Q: The target is a PaaI family thioesterase from Sphingomonadaceae.

Target sequence: MLTSLIDQACGVAVMSRLGRRLAISTLNLKVDHVRSPEARCSATAWAHCYDATEHRAFVRTEVWDTDPSHLIATAQGVFSINRAVGS

Starting binder: SSDNEIIDVKLEIPYPSDDDGKIILRYELFFRSGKIVIIEVVADKDGLSDEEIKKFAEEILEELKKAFEELNKQ

Here is the predicted structure of the unmutated complex.
Amino acid sequence: MLTSLIDQACGVAVMSRLGRRLAISTLNLKVDHVRSPEARCSATAWAHCYDATEHRAFVRTEVWDTDPSHLIATAQGVFSINRAVGS
Amino acid sequence: SSDNEIIDVKLEIPYPSDDDGKIILRYELFFRSGKIVIIEVVADKDGLSDEEIKKFAEEILEELKKAFEELNKQ
């Protein structure tokens, strides 16, 4: 579930940076598991598309349960962008 | 079979950061277990009206709902 959550958060981050809904495919996603989540806490996946080229997007993700200093996971992903033709 | 089932998704748009032309979009995923997971992303809003940003964020909300419904089938 965590990897799927991170993958979805990354896709949202790419579209949010580009300001458009686009077809986005995961090329690779590296997830580093840092800590076991606290059972009583909800979790936050924060994702930032920090760079993009015409056909690629690069996203960093942090996941925490209580606050950003209690990391559950971090991730780095590369995504392909299928841009609409004729805009 | 369904503690990881997402039963609702809500959109909250936080106020702009100090970074010109950027805002933070916040989506809350509600799970059948009672767990809440938040997705927070940095968005580029430069040149967009409040209505355009809202429409875009709502389109993303629908994409998230569909994506997690597919994951729930696993």
């Amino acid at each position: 579930m965590l990897t799927s959550l991170i993958d979805q958060a990354c896709g949202v981050a790419v579209m949010s940076r580009l300001g458009r809904r686009l077809a986005i495919s995961t090329l690779n996603l590296k997830v580093d598991h840092v800590r076991s989540p606290e059972a009583r806490c909800s979790a936050t996946a924060w994702a930032h598309c920090y760079d993009a080229t015409e056909h690629r997007a690069f996203v960093r993700t942090e996941v925490w349960d209580t606050d950003p200093s209690h990391l559950i996971a971090t991730a780095q992903g590369v995504f392909s962008i299928n841009r609409a033709v004729g805009s | 079979s369904s503690d990881n089932e997402i039963i609702d998704v809500k959109l909250e748009i936080p106020y702009p950061s100090d970074d010109d032309g950027k805002i933070i979009l916040r989506y809350e995923l509600f799970f059948r277990s009672g767990k809440i997971v938040i997705i927070e992303v940095v968005a580029d809003k430069d040149g967009l009206s409040d209505e355009e940003i809202k429409k875009f964020a709502e389109e993303i909300l629908e994409e998230l709902k569909k994506a997690f419904e597919e994951l729930n089938k696993q």

A: All structures here are computed, and each mutation's effect is inferred from how the modelled interface scores, not from measurement.

Q: What does E40->M do to the binder?

A: Predicted affinity increases, making this the current lead. Position 40 lies on the binder's third strand, whose backbone pairs with target A45 and A47. Glutamate packs against target W46; methionine also reaches T44, and binder I24 now meets W46 too. A flexible, uncharged chain probably suits the tryptophan's surroundings better than a carboxylate.

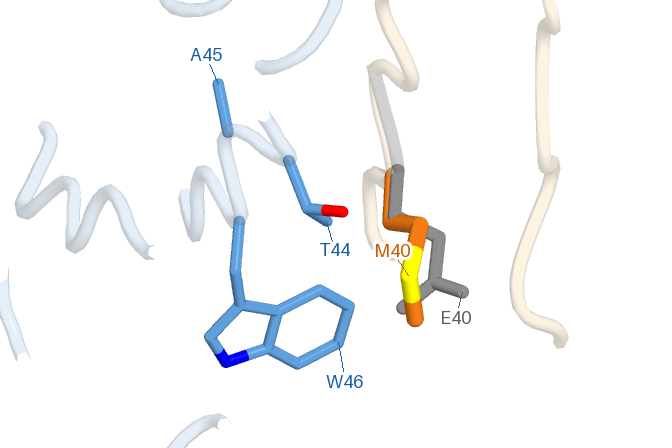
E40->M beside target T44, A45 and W46, with the old side chain gray, the new one orange and target residues blue. Dashes in these pictures mark polar contacts in a single prediction; only those that persist from model to model count as bonds in the text.

Q: And D44->H, further along that strand?

A: It comes out ahead in the prediction and becomes the current lead. Both residues make a backbone hydrogen bond with target S16 and rest against R17, so the contacts leave the gain unexplained.

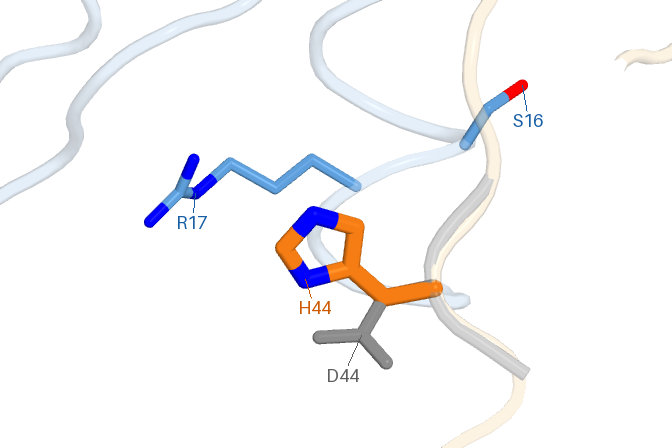
D44->H with target S16 and R17.

Q: How does M40->Y fare?

A: Predicted affinity falls, and methionine stays. Tyrosine keeps the backbone pairing and the packing on target T44 and W46, but binder V42 loses touch with W46. The rigid ring may disturb how its neighbours fit around the tryptophan.

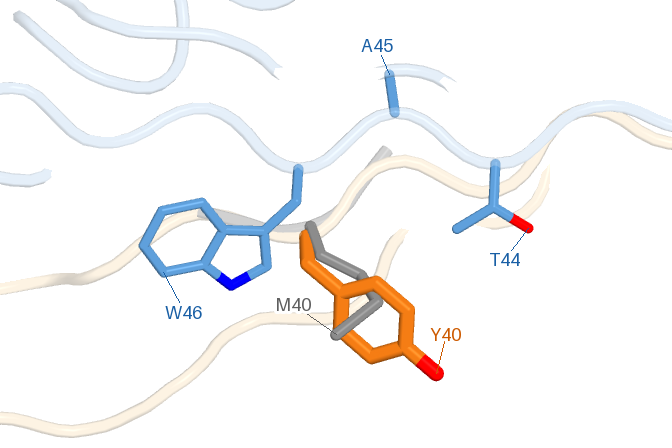
M40->Y with target T44, A45 and W46.

Q: What about V41->L on the strand, with E63->D and L71->M on the binder's helix?

A: The variant is far inferior by the score and is dropped. L41 still meets target V12 and A13, and M71 still meets S4. D63 keeps the salt bridge to target R21 but loses the packing. Elsewhere, binder Y27 leaves target V12 and binder E59 loses its bridge to R21, despite new contacts with target M1 and A43. No single mutation can be blamed.

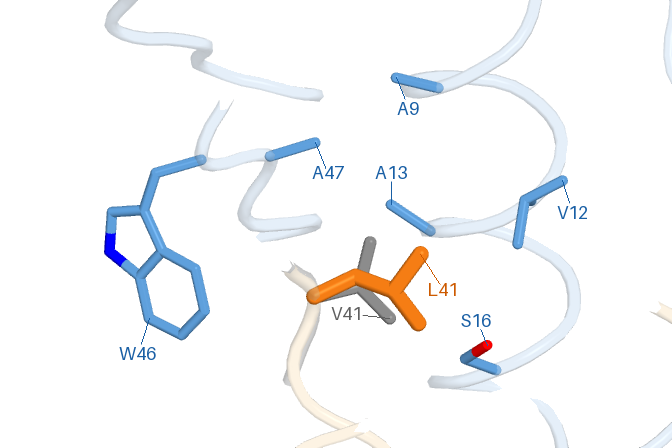
V41->L among target A9, V12, A13, S16, W46 and A47.

Q: Suppose Y27->F, I38->V and M40->Q go in together?

A: Predicted affinity is about level, so the current lead stands. On the second strand, F27 packs on target V12 as tyrosine does, while V38 preserves the backbone pairing and the contact with target T44. Q40 keeps target W46 but gives up T44, and binder I39 gains target Q8 and V12. Gains and losses may cancel.

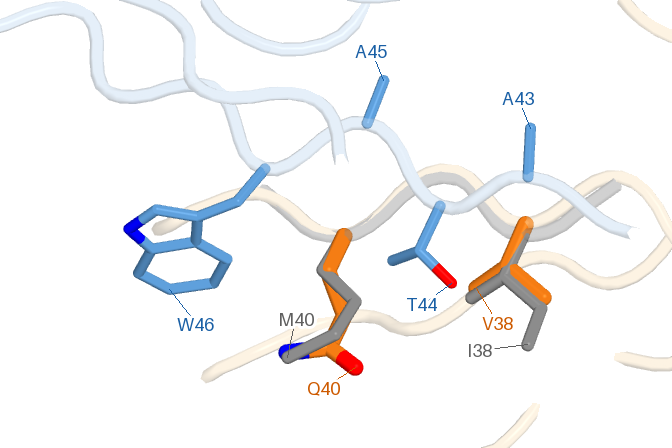
M40->Q and I38->V along target A43, T44, A45 and W46.

Q: What happens with I24->Q, on the second strand?

A: Predicted affinity decreases sharply, and I24 is retained. Isoleucine lies against target W46, whereas the glutamine variant cannot be placed reliably on the target. This suggests that the tryptophan needs a nonpolar partner here.

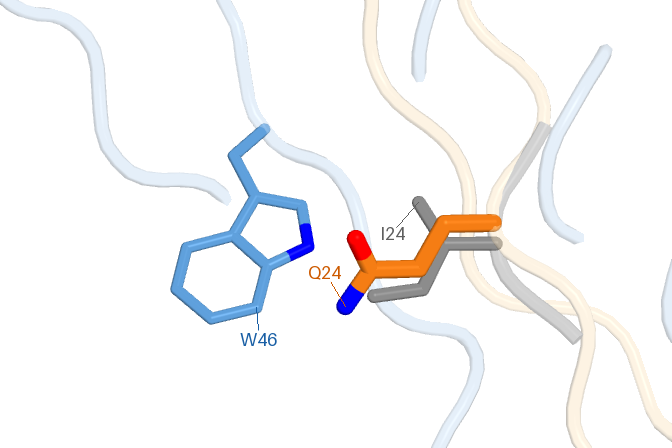
I24->Q with target W46.

Q: And A67->P in the helix?

A: It comes out far behind in the prediction and is discarded. Alanine only grazes target Q8, and proline makes no consistent contact. Binder Y27 and A43 also lose target V12 and S16, respectively, and binder I36 loses a backbone bond to target A43. Proline lacks the amide hydrogen a helix needs, so a distortion may spread across the interface.

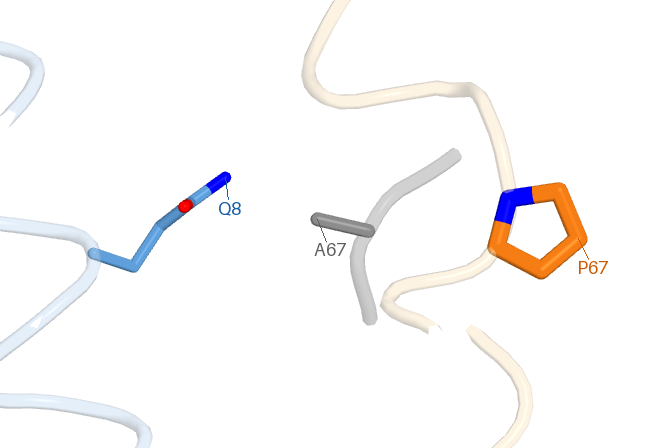
A67->P with target Q8.

Q: What does V42->I do on the third strand?

A: Predicted affinity falls steeply, so valine remains. It packs on target W46 and H48, but with isoleucine the model finds no trustworthy binding position. There may be too little room by those rings for another carbon.

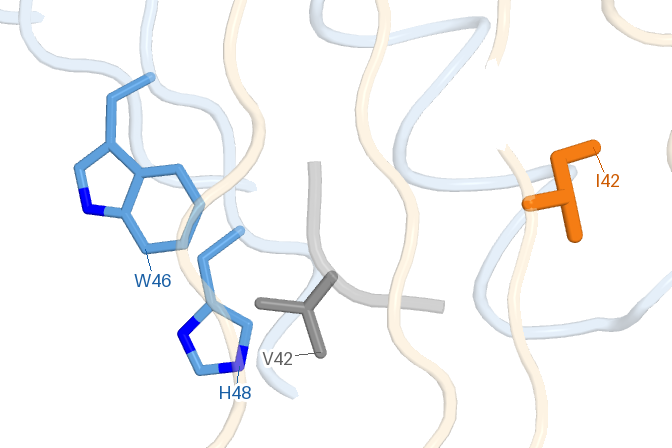
V42->I, laid onto the earlier design's pose, with target W46 and H48.

Q: How about M40->L?

A: This is far inferior by the score, and M40 is kept. Its contacts with target T44 and W46 give way to an uncertain placement of the whole binder. Hydrophobicity alone seems insufficient: leucine branches and tyrosine is bulky, while methionine and glutamine are slender enough to adapt.

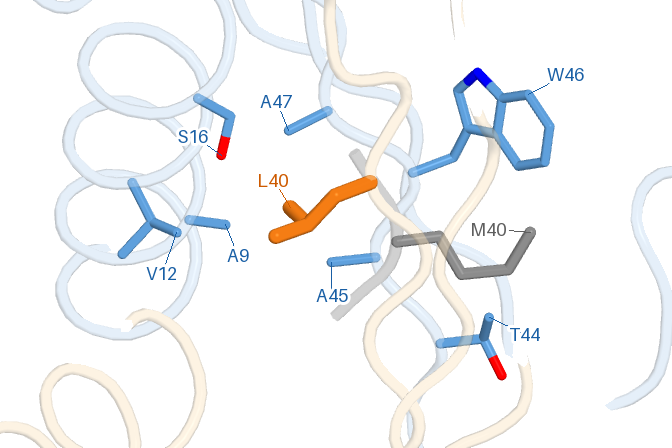
M40->L with target A9, V12, S16, T44, A45, W46 and A47.

Q: And its neighbour, I39->A?

A: Predicted affinity decreases greatly, and the mutation is rejected. Isoleucine reaches from the binder's strand to L5 and A9 on the target's helix. With alanine, no dependable complex emerges, plausibly because a methyl group leaves that hydrophobic space unfilled.

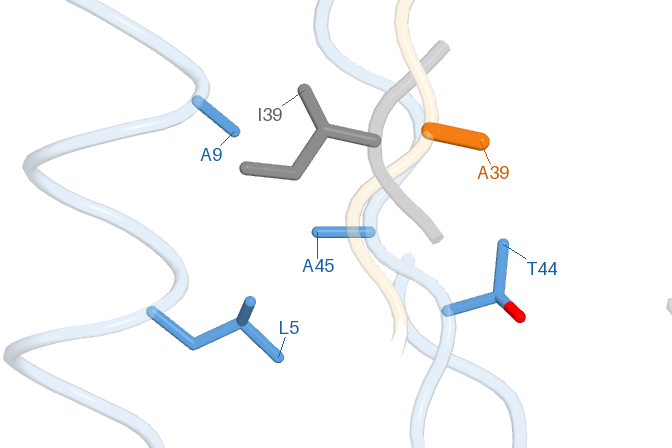
I39->A with target L5, A9, T44 and A45.

Q: What follows from L64->S in the helix?

A: The variant comes out far behind in the prediction, so L64 stays. Leucine packs on target V12, while serine merely brushes Q8 and V12. At target R21, binder E59 loses its salt bridge and binder I60 its packing. A small polar residue probably cannot anchor the helix on this nonpolar patch.

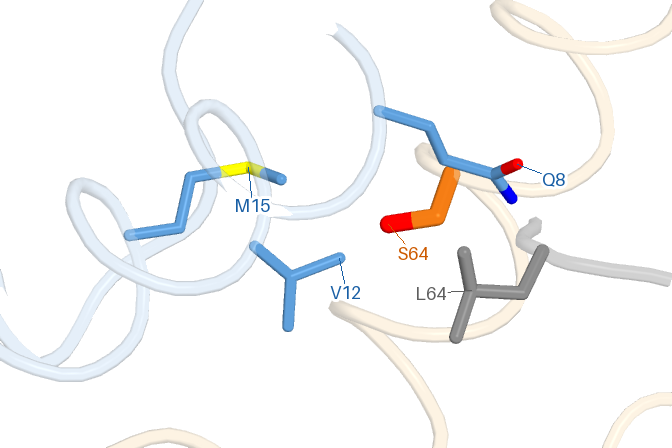
L64->S with target Q8, V12 and M15.

Q: What about A43->S on the binder's third strand?

A: Predicted affinity falls a long way, and alanine is retained. It sits against target S16, whereas serine leaves the binder's position unresolved. Burying a hydroxyl in a snug spot without a good partner could be the cost.

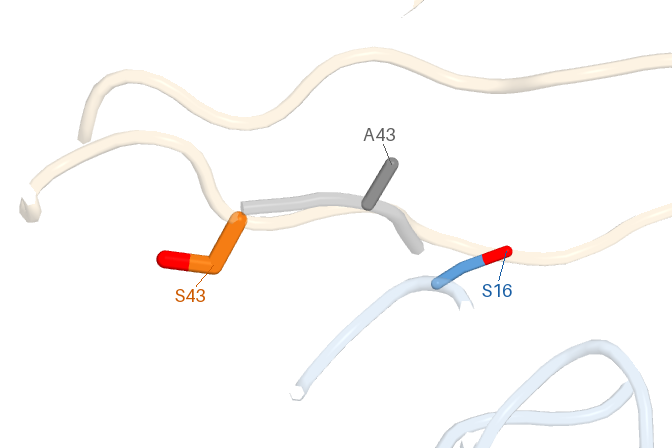
A43->S with target S16.

Q: How do I38->T, D46->H and A67->T fare together?

A: Predicted affinity rises, and all three enter the current lead. T38 keeps isoleucine's backbone bonds to target A43 and A45 and its packing on T44. In a binder loop, D46 has no lasting contact, but H46 hydrogen-bonds to the backbone of target R17 and L18. T67 packs against target Q8, which alanine only skims, and binder I39 joins it there. The new contacts plausibly help, though credit cannot be divided.

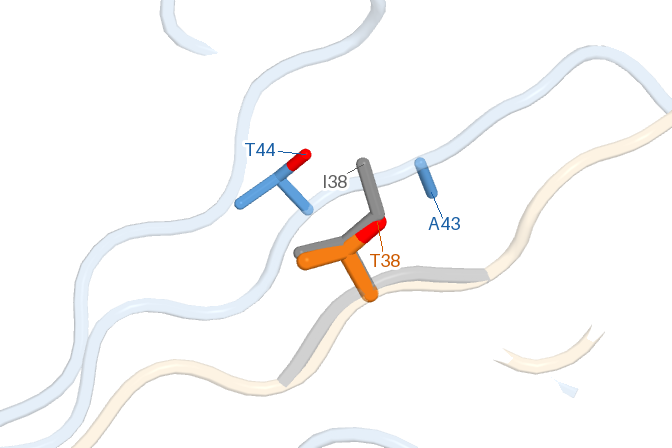
I38->T with target A43 and T44.

Q: What about I24->V, H46->A and E59->R?

A: The variant is inferior by the score and is set aside. V24 still meets target W46, but binder A46 loses the hydrogen bonds to target R17 and L18. On the helix, R59 still packs on target R21, yet two positive charges now sit where there was a salt bridge. Either the lost bonds or the repulsion could matter.

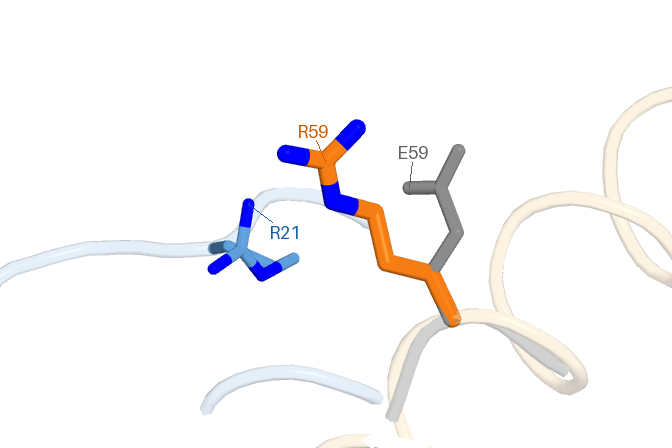
E59->R with target R21.

Q: And K35->G, V37->L and E59->D?

A: Predicted affinity is essentially unchanged, and the current lead stays. On the third strand, lysine packs on target C41, while glycine hardly reaches C41 or S42. L37 keeps target L5 and adds A43. The shorter D59 touches target R21 without a salt bridge, so that bridge seems dispensable, at least in this combination.

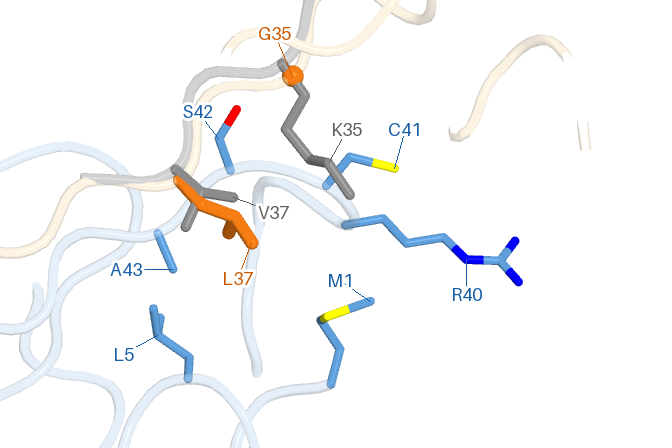
V37->L and K35->G with target M1, L5, R40, C41, S42 and A43.

Q: What do F56->Y, E59->L and I60->M do in the helix?

A: Predicted affinity decreases heavily, and none is kept. Y56 adds hydrogen bonds to the backbone of target M15 and R20 but loses phenylalanine's packing on S16. L59 no longer engages target R21, and M60 also leaves it while keeping V12 and M15. Binder I39 loses target Q8, although binder N4 and E63 gain packing on target M1 and R21, respectively. The new bonds apparently cannot offset the losses, but the mutations are not tested separately.

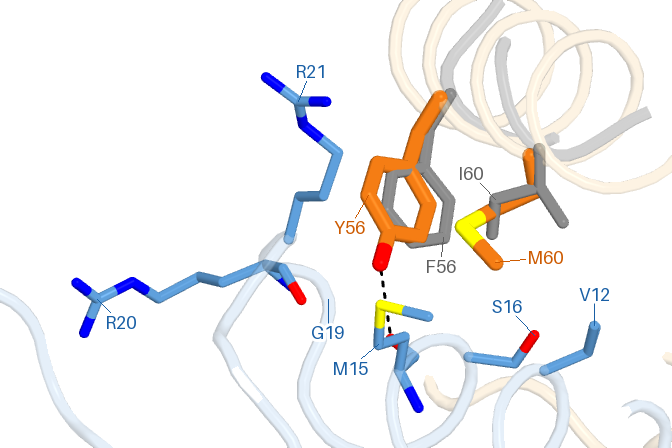
F56->Y and I60->M with target V12, M15, S16, G19, R20 and R21.

Q: Which design is best overall?

A: The one carrying I38->T, E40->M, D44->H, D46->H and A67->T. It comes out far ahead of the start in the prediction, with a confidently modelled interface.

Final binder: SSDNEIIDVKLEIPYPSDDDGKIILRYELFFRSGKIVTIMVVAHKHGLSDEEIKKFAEEILEELKKTFEELNKQ

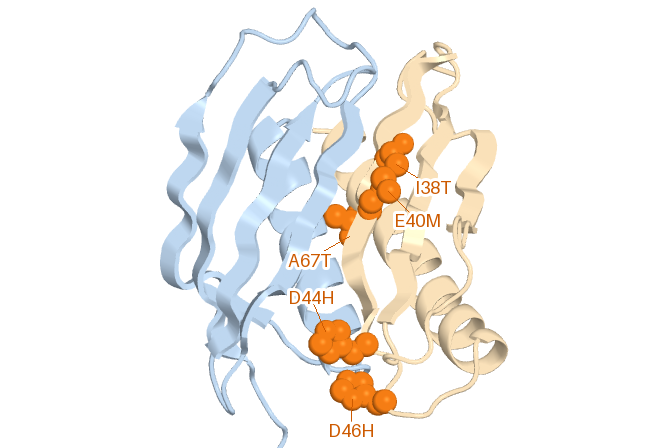
The final complex, with the target pale blue, the binder pale orange and the side chains that differ from the start as orange spheres.

Q: What does this target want from a binder?

A: The predictions favor a strand that pairs with target A43, A45 and A47 through binder positions 36, 38 and 40, with closely fitted side chains on both faces. Around target W46, they favor nonpolar I24, flexible M40 and compact V42. Facing the target's helix, they favor hydrophobic bulk at binder I39 and L64 and a small nonpolar residue at binder A43, with Y27 and V41 also covering target V12.

Near target R17, histidine is preferred to aspartate at binder position 44. Binder H46, T38 and T67 are supported only as a group. Binder F56, I60, E59 and E63 surround target R21, though their individual worth is unsettled.

The predictions argue against polar replacements at binder 24, 43 and 64, shrinking 39, enlarging 42, leucine or tyrosine at 40, proline at 67, and possibly a positive charge facing target R21.